Shaping a minibinder against an XkdN-like protein

The target, an XkdN-like protein or possibly one domain of it: MDMKSFLKQNVRKPEEEKVIATKRVLKENGEPEEWIIKAITNTTDDRLRKNNTKTVNRGKGVYVPELDTTAYLKDLVVNSVVYPDLENKEAQDSWNVMGAGQLLDCLLLPGEYNALVEKVQKINGWDISLPDLVDEAKN

The starting binder, 93 residues long: MGDQLRRVAARARHNSGRTYRMGRQVIDALQREHFRAHQELASGRASGERARELRQRIRRLEYFAIQATTLLMPRAPESRFNRLLDAIEAYAQ

Modelled complex:
Amino acid sequence: MDMKSFLKQNVRKPEEEKVIATKRVLKENGEPEEWIIKAITNTTDDRLRKNNTKTVNRGKGVYVPELDTTAYLKDLVVNSVVYPDLENKEAQDSWNVMGAGQLLDCLLLPGEYNALVEKVQKINGWDISLPDLVDEAKN
Amino acid sequence: MGDQLRRVAARARHNSGRTYRMGRQVIDALQREHFRAHQELASGRASGERARELRQRIRRLEYFAIQATTLLMPRAPESRFNRLLDAIEAYAQ
């Protein structure tokens, strides 16, 4: 049984994608900064789900995990963004916030955030695209 | 057990003019099924194939809840939400 296709050096790396997340952040030349996003690993995704799962007391001492999907999505975006470095302390201090998620909230308008969420889900292979296949067939 | 999720998804489709409120009910139904699956696993009564089935169900419900949350964000197209409801209804069968 030949496993050569599964060796690390023979498997394509996930590609980085450049996106303009907002037109409010400009390069020195006046053009919008290009953000860089990349897919996360399954190990990272497991950590994000665990970190955003809270234990809810359902009475009689029964505690059950509940995934905070809003917090998970923000964490997914933060961990998928390669550039800018949302952990940069100078940037966080300039906005008087602590943490990458808060910095992200300062940098993006709600609609810009929503658009970035969609791109991040797509690059991570999350696609509810059965209807997209239907749309492609119409072409 | 999936009956309630199926009914909530069908109701959300029927009331498309109330997408956000109905979408909220879909997320709540997904979290209730998620809770029940975790509770059964925690009880220790699920073995072998049932435990594997519950873990797969938990992952699927988390995926649906994440997608529903995304699609309730402002400016998400209603047609994408309806496609999610199709997937949920198919899964809940």

The target's site joins strand residues, including Val64, Pro65 and Leu67, to a helical surface bearing Arg49, Leu73, Asn114, Glu118 and Gln121. The binder meets it mainly with its second, third and fourth helices. Every structure and binding effect described here is computed, not measured.

Each round alters the reference, the best design so far, and is compared with it. Changed residues always belong to the binder, and the residues they touch to the target.

What comes of phenylalanine in place of His38, leucine in place of both Tyr63 and Ala65, and methionine in place of Ile66? His38 rests on the target's Pro65 and Ile66 on Leu67, Tyr72 and Leu73, while the other two only graze the target. Predicted binding is weaker. No reliable pose emerges, and the four changes cannot be judged separately.

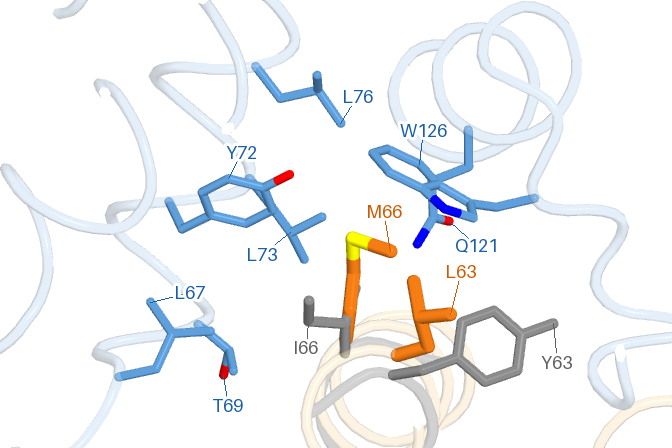
Methionine for Ile66 and leucine for Tyr63 near the target's Leu67, Tyr72, Leu73 and Trp126, with old side chains gray, new ones orange and target residues blue. Here and below, any dashes link polar atoms that lie close in one sampled model; the text counts only contacts that most of the models share.

How about isoleucine in place of Phe35, arginine in place of Met73, and alanine in place of both Pro74 and Arg83? Phe35 lies against the target's Arg58 and Val64, Met73 leans on Asn114, Pro74 skims it, and Arg83 has no lasting contact. This design is predicted to bind more tightly and becomes the reference. Ile35 keeps both partners, Arg73 makes a backbone hydrogen bond with Asn114, and Ala83 meets Leu130, though the binder's Gln31 loses a hydrogen bond. Removing proline may also steady the third helix, but no change can take sole credit.

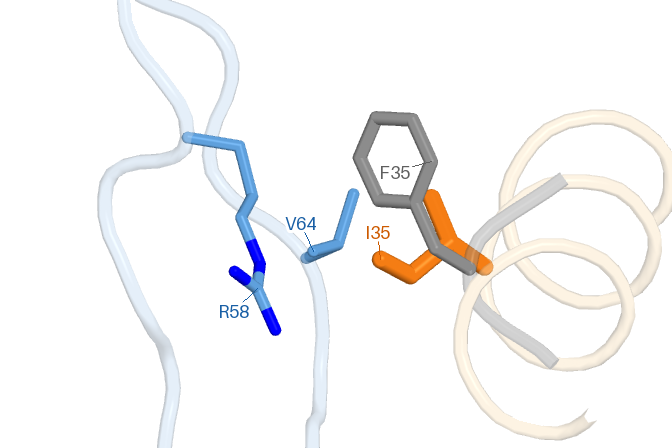
Isoleucine for Phe35 beside the target's Arg58 and Val64.

What does methionine in place of Arg80 do? The arginine, on the fourth helix, forms a salt bridge with the target's Glu118. The variant is predicted to bind more weakly. Met80 only brushes Ile128, and contacts gained elsewhere apparently cannot repay the lost charge pair.

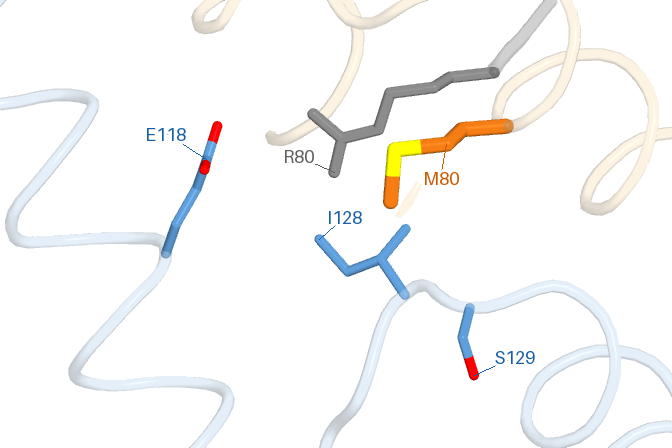
Methionine for Arg80 near the target's Glu118 and Ile128.

What follows from methionine in place of Gln39, glutamate in place of Ala65, asparagine in place of Thr70 and tyrosine in place of Arg73? In that order, the old residues lie on the target's Val64, graze Thr69, and hydrogen-bond with Gln121 and Asn114. Predicted binding is far weaker. The complex has no dependable pose; disturbing two hydrogen-bonding positions on the third helix is one possible cause.

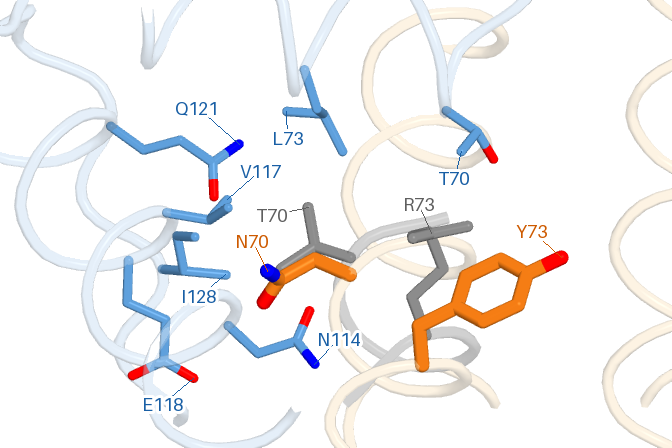
Asparagine for Thr70 and tyrosine for Arg73 near the target's Asn114 and Gln121.

How does lysine in place of Arg80, the partner of the target's Glu118, fare? It is predicted to bind more weakly. Lys80 holds no steady contact despite its positive charge, which suggests that the bridge needs arginine's longer reach and forked hydrogen-bonding tip.

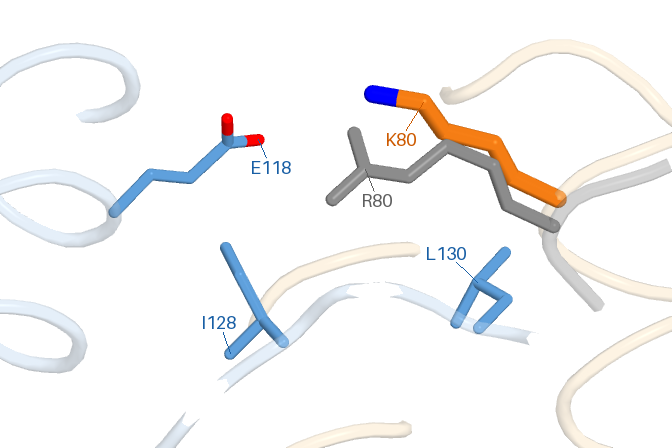
Lysine for Arg80 near the target's Glu118, Ile128 and Leu130.

What about lysine in place of Arg59, tyrosine in place of Phe64, leucine in place of Arg80 and glutamate in place of Ala87? Arg59 sits near the target's like-charged Arg49, Phe64 has no regular partner, Arg80 pairs with Glu118, and Ala87 skims Val134. Predicted binding is weaker. Lys59 gains a salt bridge with Asp46, but Leu80 merely grazes Ile128 and Leu130. Losing the Glu118 bridge probably contributes.

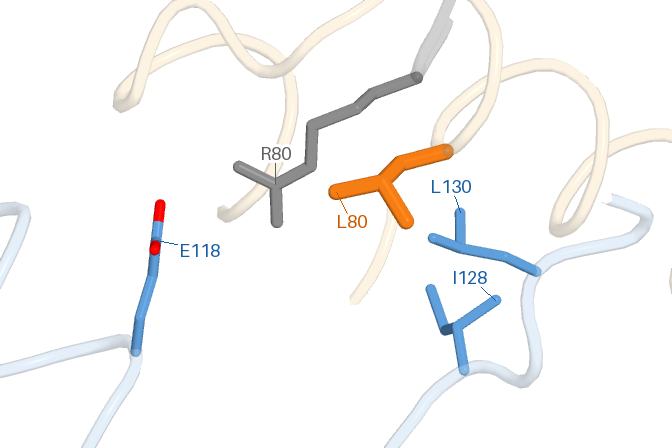
Leucine for Arg80 near the target's Glu118, Ile128 and Leu130.

What is the effect of lysine in place of Arg60, a third-helix residue with no steady target contact? The design is predicted to bind more tightly, and Lys60 is carried forward. The lysine finds no partner either, although the binder's Tyr63 now settles against the target's Trp126. Any benefit seems indirect.

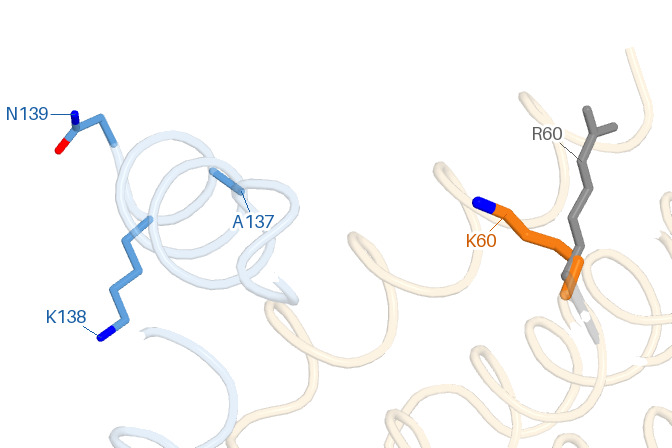
Lysine for Arg60 near the target's Ala137, Lys138 and Asn139.

And methionine in place of Gln39 alone, where the glutamine now just grazes the target's Val62? Predicted binding is about the same, so the reference stands. Met39 brushes Val64 instead, apparently trading one marginal contact for another.

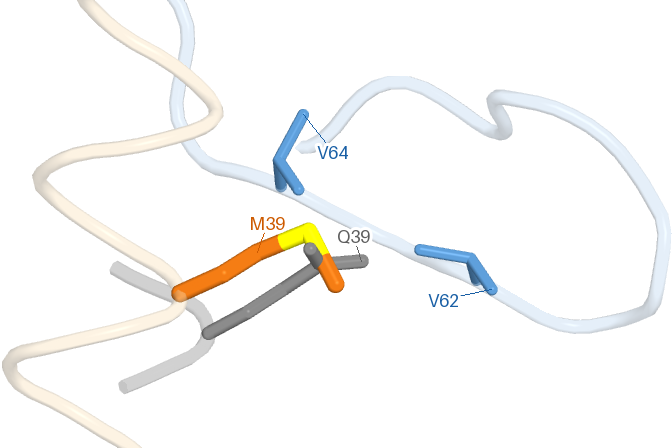
Methionine for Gln39 beside the target's Val62 and Val64.

What happens with glycine in place of Ala74, which lightly touches the target's Asn114 and Glu118? Predicted binding is weaker. Gly74 skims only Asn114, and its flexibility may loosen the end of the third helix.

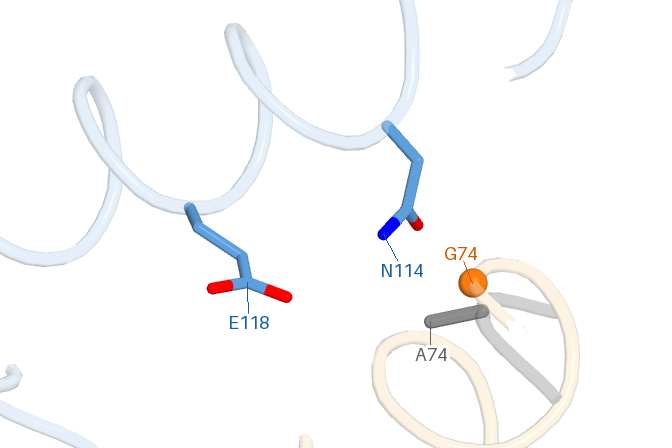
Glycine for Ala74 near the target's Asn114 and Glu118.

What of isoleucine in place of Met22, arginine in place of Lys60 and alanine in place of Ser79? None of the old residues keeps steady contact with the target. The variant is predicted to bind more weakly. Arg60 hydrogen-bonds to the backbone of Glu136 and Ala137 while the others stay unpartnered, so the contacts do not explain the decline. It does agree with the earlier preference for lysine.

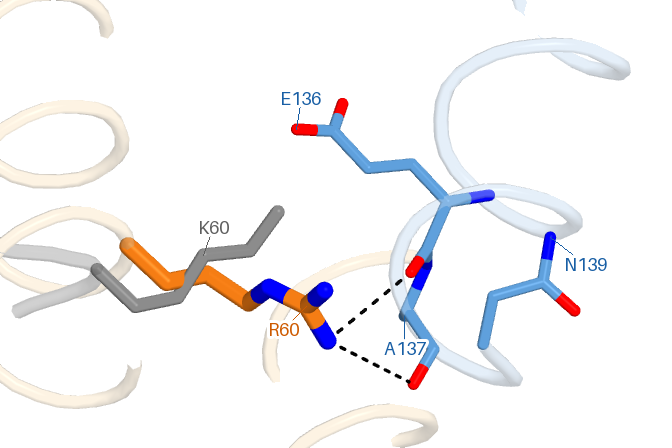
Arginine for Lys60 near the target's Glu136 and Ala137.

How does the binder take glutamine in place of His34 and phenylalanine in place of both Ala65 and Arg73? His34 and Ala65 skim the target's Pro65 and Thr69, respectively, and Arg73 has its backbone bond with Asn114. Predicted binding is much weaker, with no trustworthy pose. Two new rings might crowd the interface, though neither is tested alone.

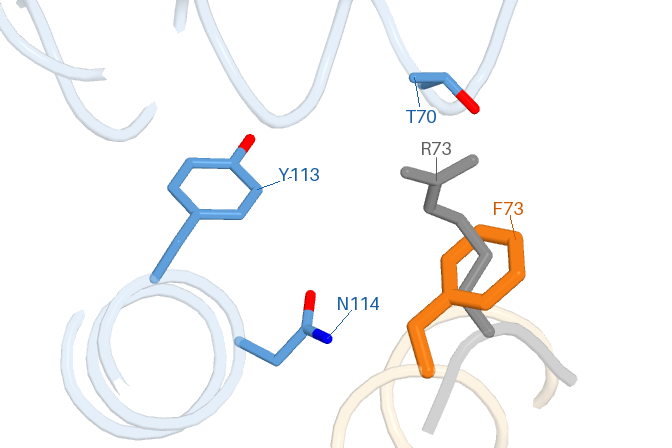
Phenylalanine for Arg73 near the target's Tyr113 and Asn114.

What results from glutamate in place of Arg80, reversing the charge that pairs with the target's Glu118? The design is predicted to bind more weakly. Glu80 has no lasting contact, as expected of an acid facing another acid.

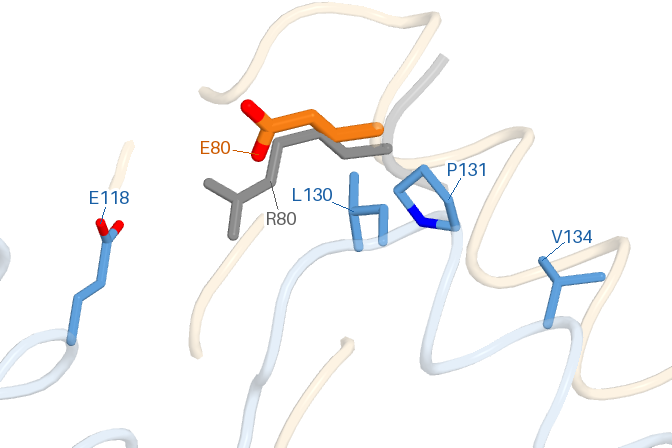
Glutamate for Arg80 near the target's Glu118 and Leu130.

What does glutamine in place of Arg73 bring, where the arginine has a backbone hydrogen bond with the target's Asn114? Predicted binding is stronger, and this becomes the reference. Gln73 keeps the bond, and the binder's Glu62 now packs against the target's Arg49. A smaller, neutral polar side chain may fit more easily here.

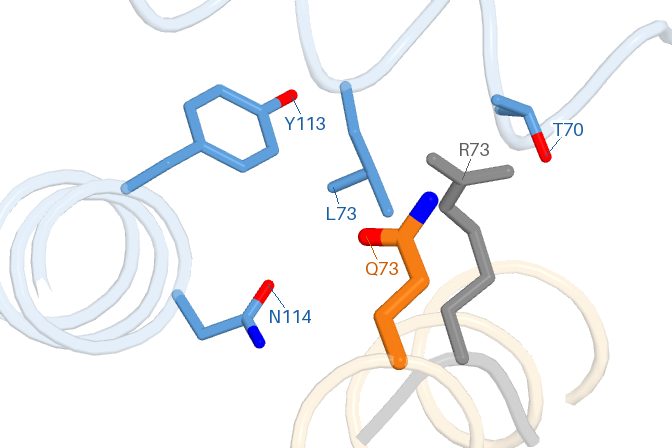
Glutamine for Arg73 near the target's Tyr113 and Asn114.

What comes of arginine in place of Gln25, glutamate in place of Arg80 and valine in place of Ala87? Gln25 has no regular partner, Arg80 now holds both the target's Glu118 and the backbone of Ile128, and Ala87 grazes Val134. This variant is predicted to bind more weakly. Val87 gains a nonpolar contact with Leu130, but Glu80 loses both of arginine's links, which likely matters more.

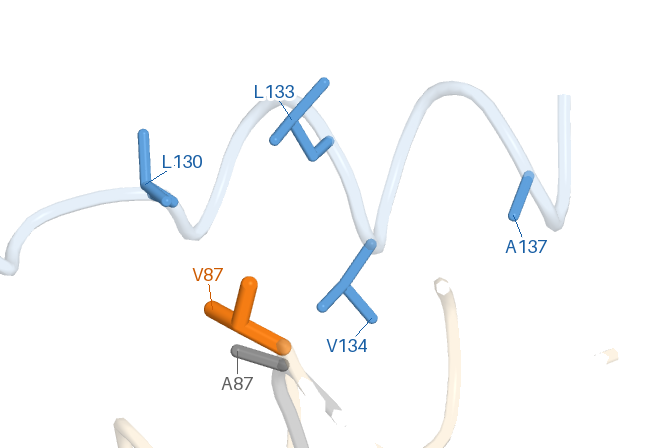
Valine for Ala87 near the target's Leu130 and Val134.

How about asparagine in place of Gln31, phenylalanine in place of both His38 and Ala65, and leucine in place of Arg80? Gln31 bonds to the backbone of the target's Leu67, His38 covers Pro65, Ala65 skims Thr69, and Arg80 holds Glu118 and Ile128. Predicted binding is far weaker. No convincing pose forms, perhaps because anchors on two helices change together.

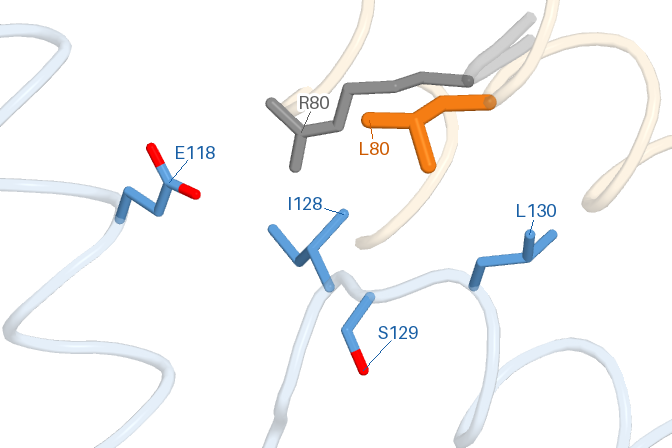
Leucine for Arg80 near the target's Glu118 and Ile128.

What does arginine in place of Phe64 do, at a third-helix position with no steady target contact? The design is predicted to bind much more weakly. Arg64 has no partner either, and the binder's Arg59 loses a salt bridge to the target's Asp45. That seems too little to explain the drop; the ring may support the binder's own fold.

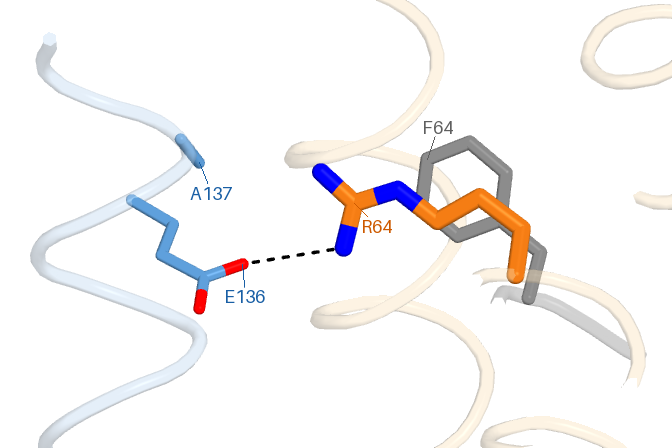
Arginine for Phe64 near the target's Glu136 and Ala137.

What follows from glycine in place of Ile35, arginine in place of Gln56 and phenylalanine in place of Tyr63? Ile35 rests on the target's Val64, Gln56 has no steady partner, and Tyr63 lies against Trp126. Predicted binding is stronger, and all three changes are kept. Phe63 stays on Trp126, Gly35 only brushes Val64, and Arg56 remains unpartnered. The binder's Gln31 gains packing on Glu66 and its His34 a hydrogen bond to Pro65's backbone, although the Asp45 bridge is lost here too. Less bulk at 35 may let the second helix approach the strands, but the changes are not separated.

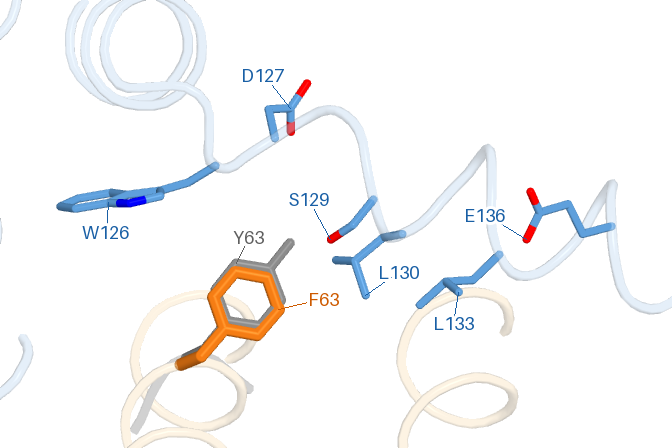
Phenylalanine for Tyr63 near the target's Trp126 and Leu130.

And tryptophan in place of His38, lysine in place of Glu62, glutamine in place of Ile66 and glutamate in place of Gln73? His38 covers the target's Pro65, Glu62 pairs with Arg49, Ile66 fills the Leu67, Tyr72 and Leu73 patch, and Gln73 bonds with Asn114. Predicted binding is far weaker, and no reliable pose is found. A positive charge facing Arg49 and a polar group on a nonpolar patch are both plausible causes.

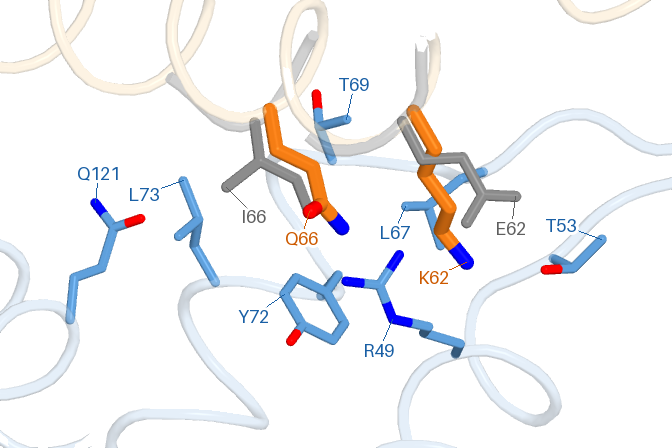
Glutamine for Ile66 and lysine for Glu62 near the target's Arg49, Leu67, Tyr72 and Leu73, with the variant laid onto the earlier design's pose.

The best design carries Gly35, Arg56, Lys60, Phe63, Gln73, Ala74 and Ala83. It has a confidently modelled interface and is predicted to bind far more tightly than the start.

Its sequence: MGDQLRRVAARARHNSGRTYRMGRQVIDALQREHGRAHQELASGRASGERARELRRRIRKLEFFAIQATTLLQARAPESRFNALLDAIEAYAQ

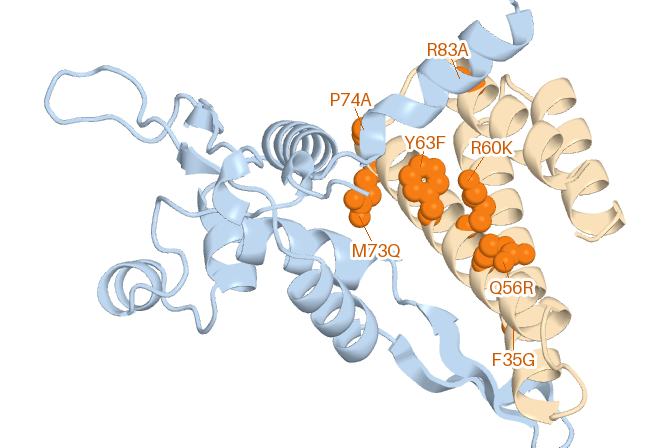
The whole final complex, with the target pale blue, the binder pale orange and side chains that differ from the start as orange spheres.

What, then, does this target want from a binder? The predictions favor a nonpolar center, with the binder's Ile66 on the target's Leu67, Tyr72 and Leu73 and an aromatic ring at 63 on Trp126. Around it they favor matched charges: glutamate at 62 for Arg49 and, best supported by single changes, arginine at 80 for Glu118. The binder's Gln31, His34 and His38 hold the target's strand from Pro65 to Leu67, its Gln67 and Thr70 hydrogen-bond to Gln121, and its Thr69 meets the target's Thr69. Single changes also favor glutamine over arginine at 73 and lysine over arginine at 60.

The predictions argue against replacing Arg80, even with lysine, and against arginine at 64 or glycine at 74. Larger residues at 65, replacements for His38 or Ile66, and aromatic rings at 73 also warrant caution, though each appears only in combination with other changes.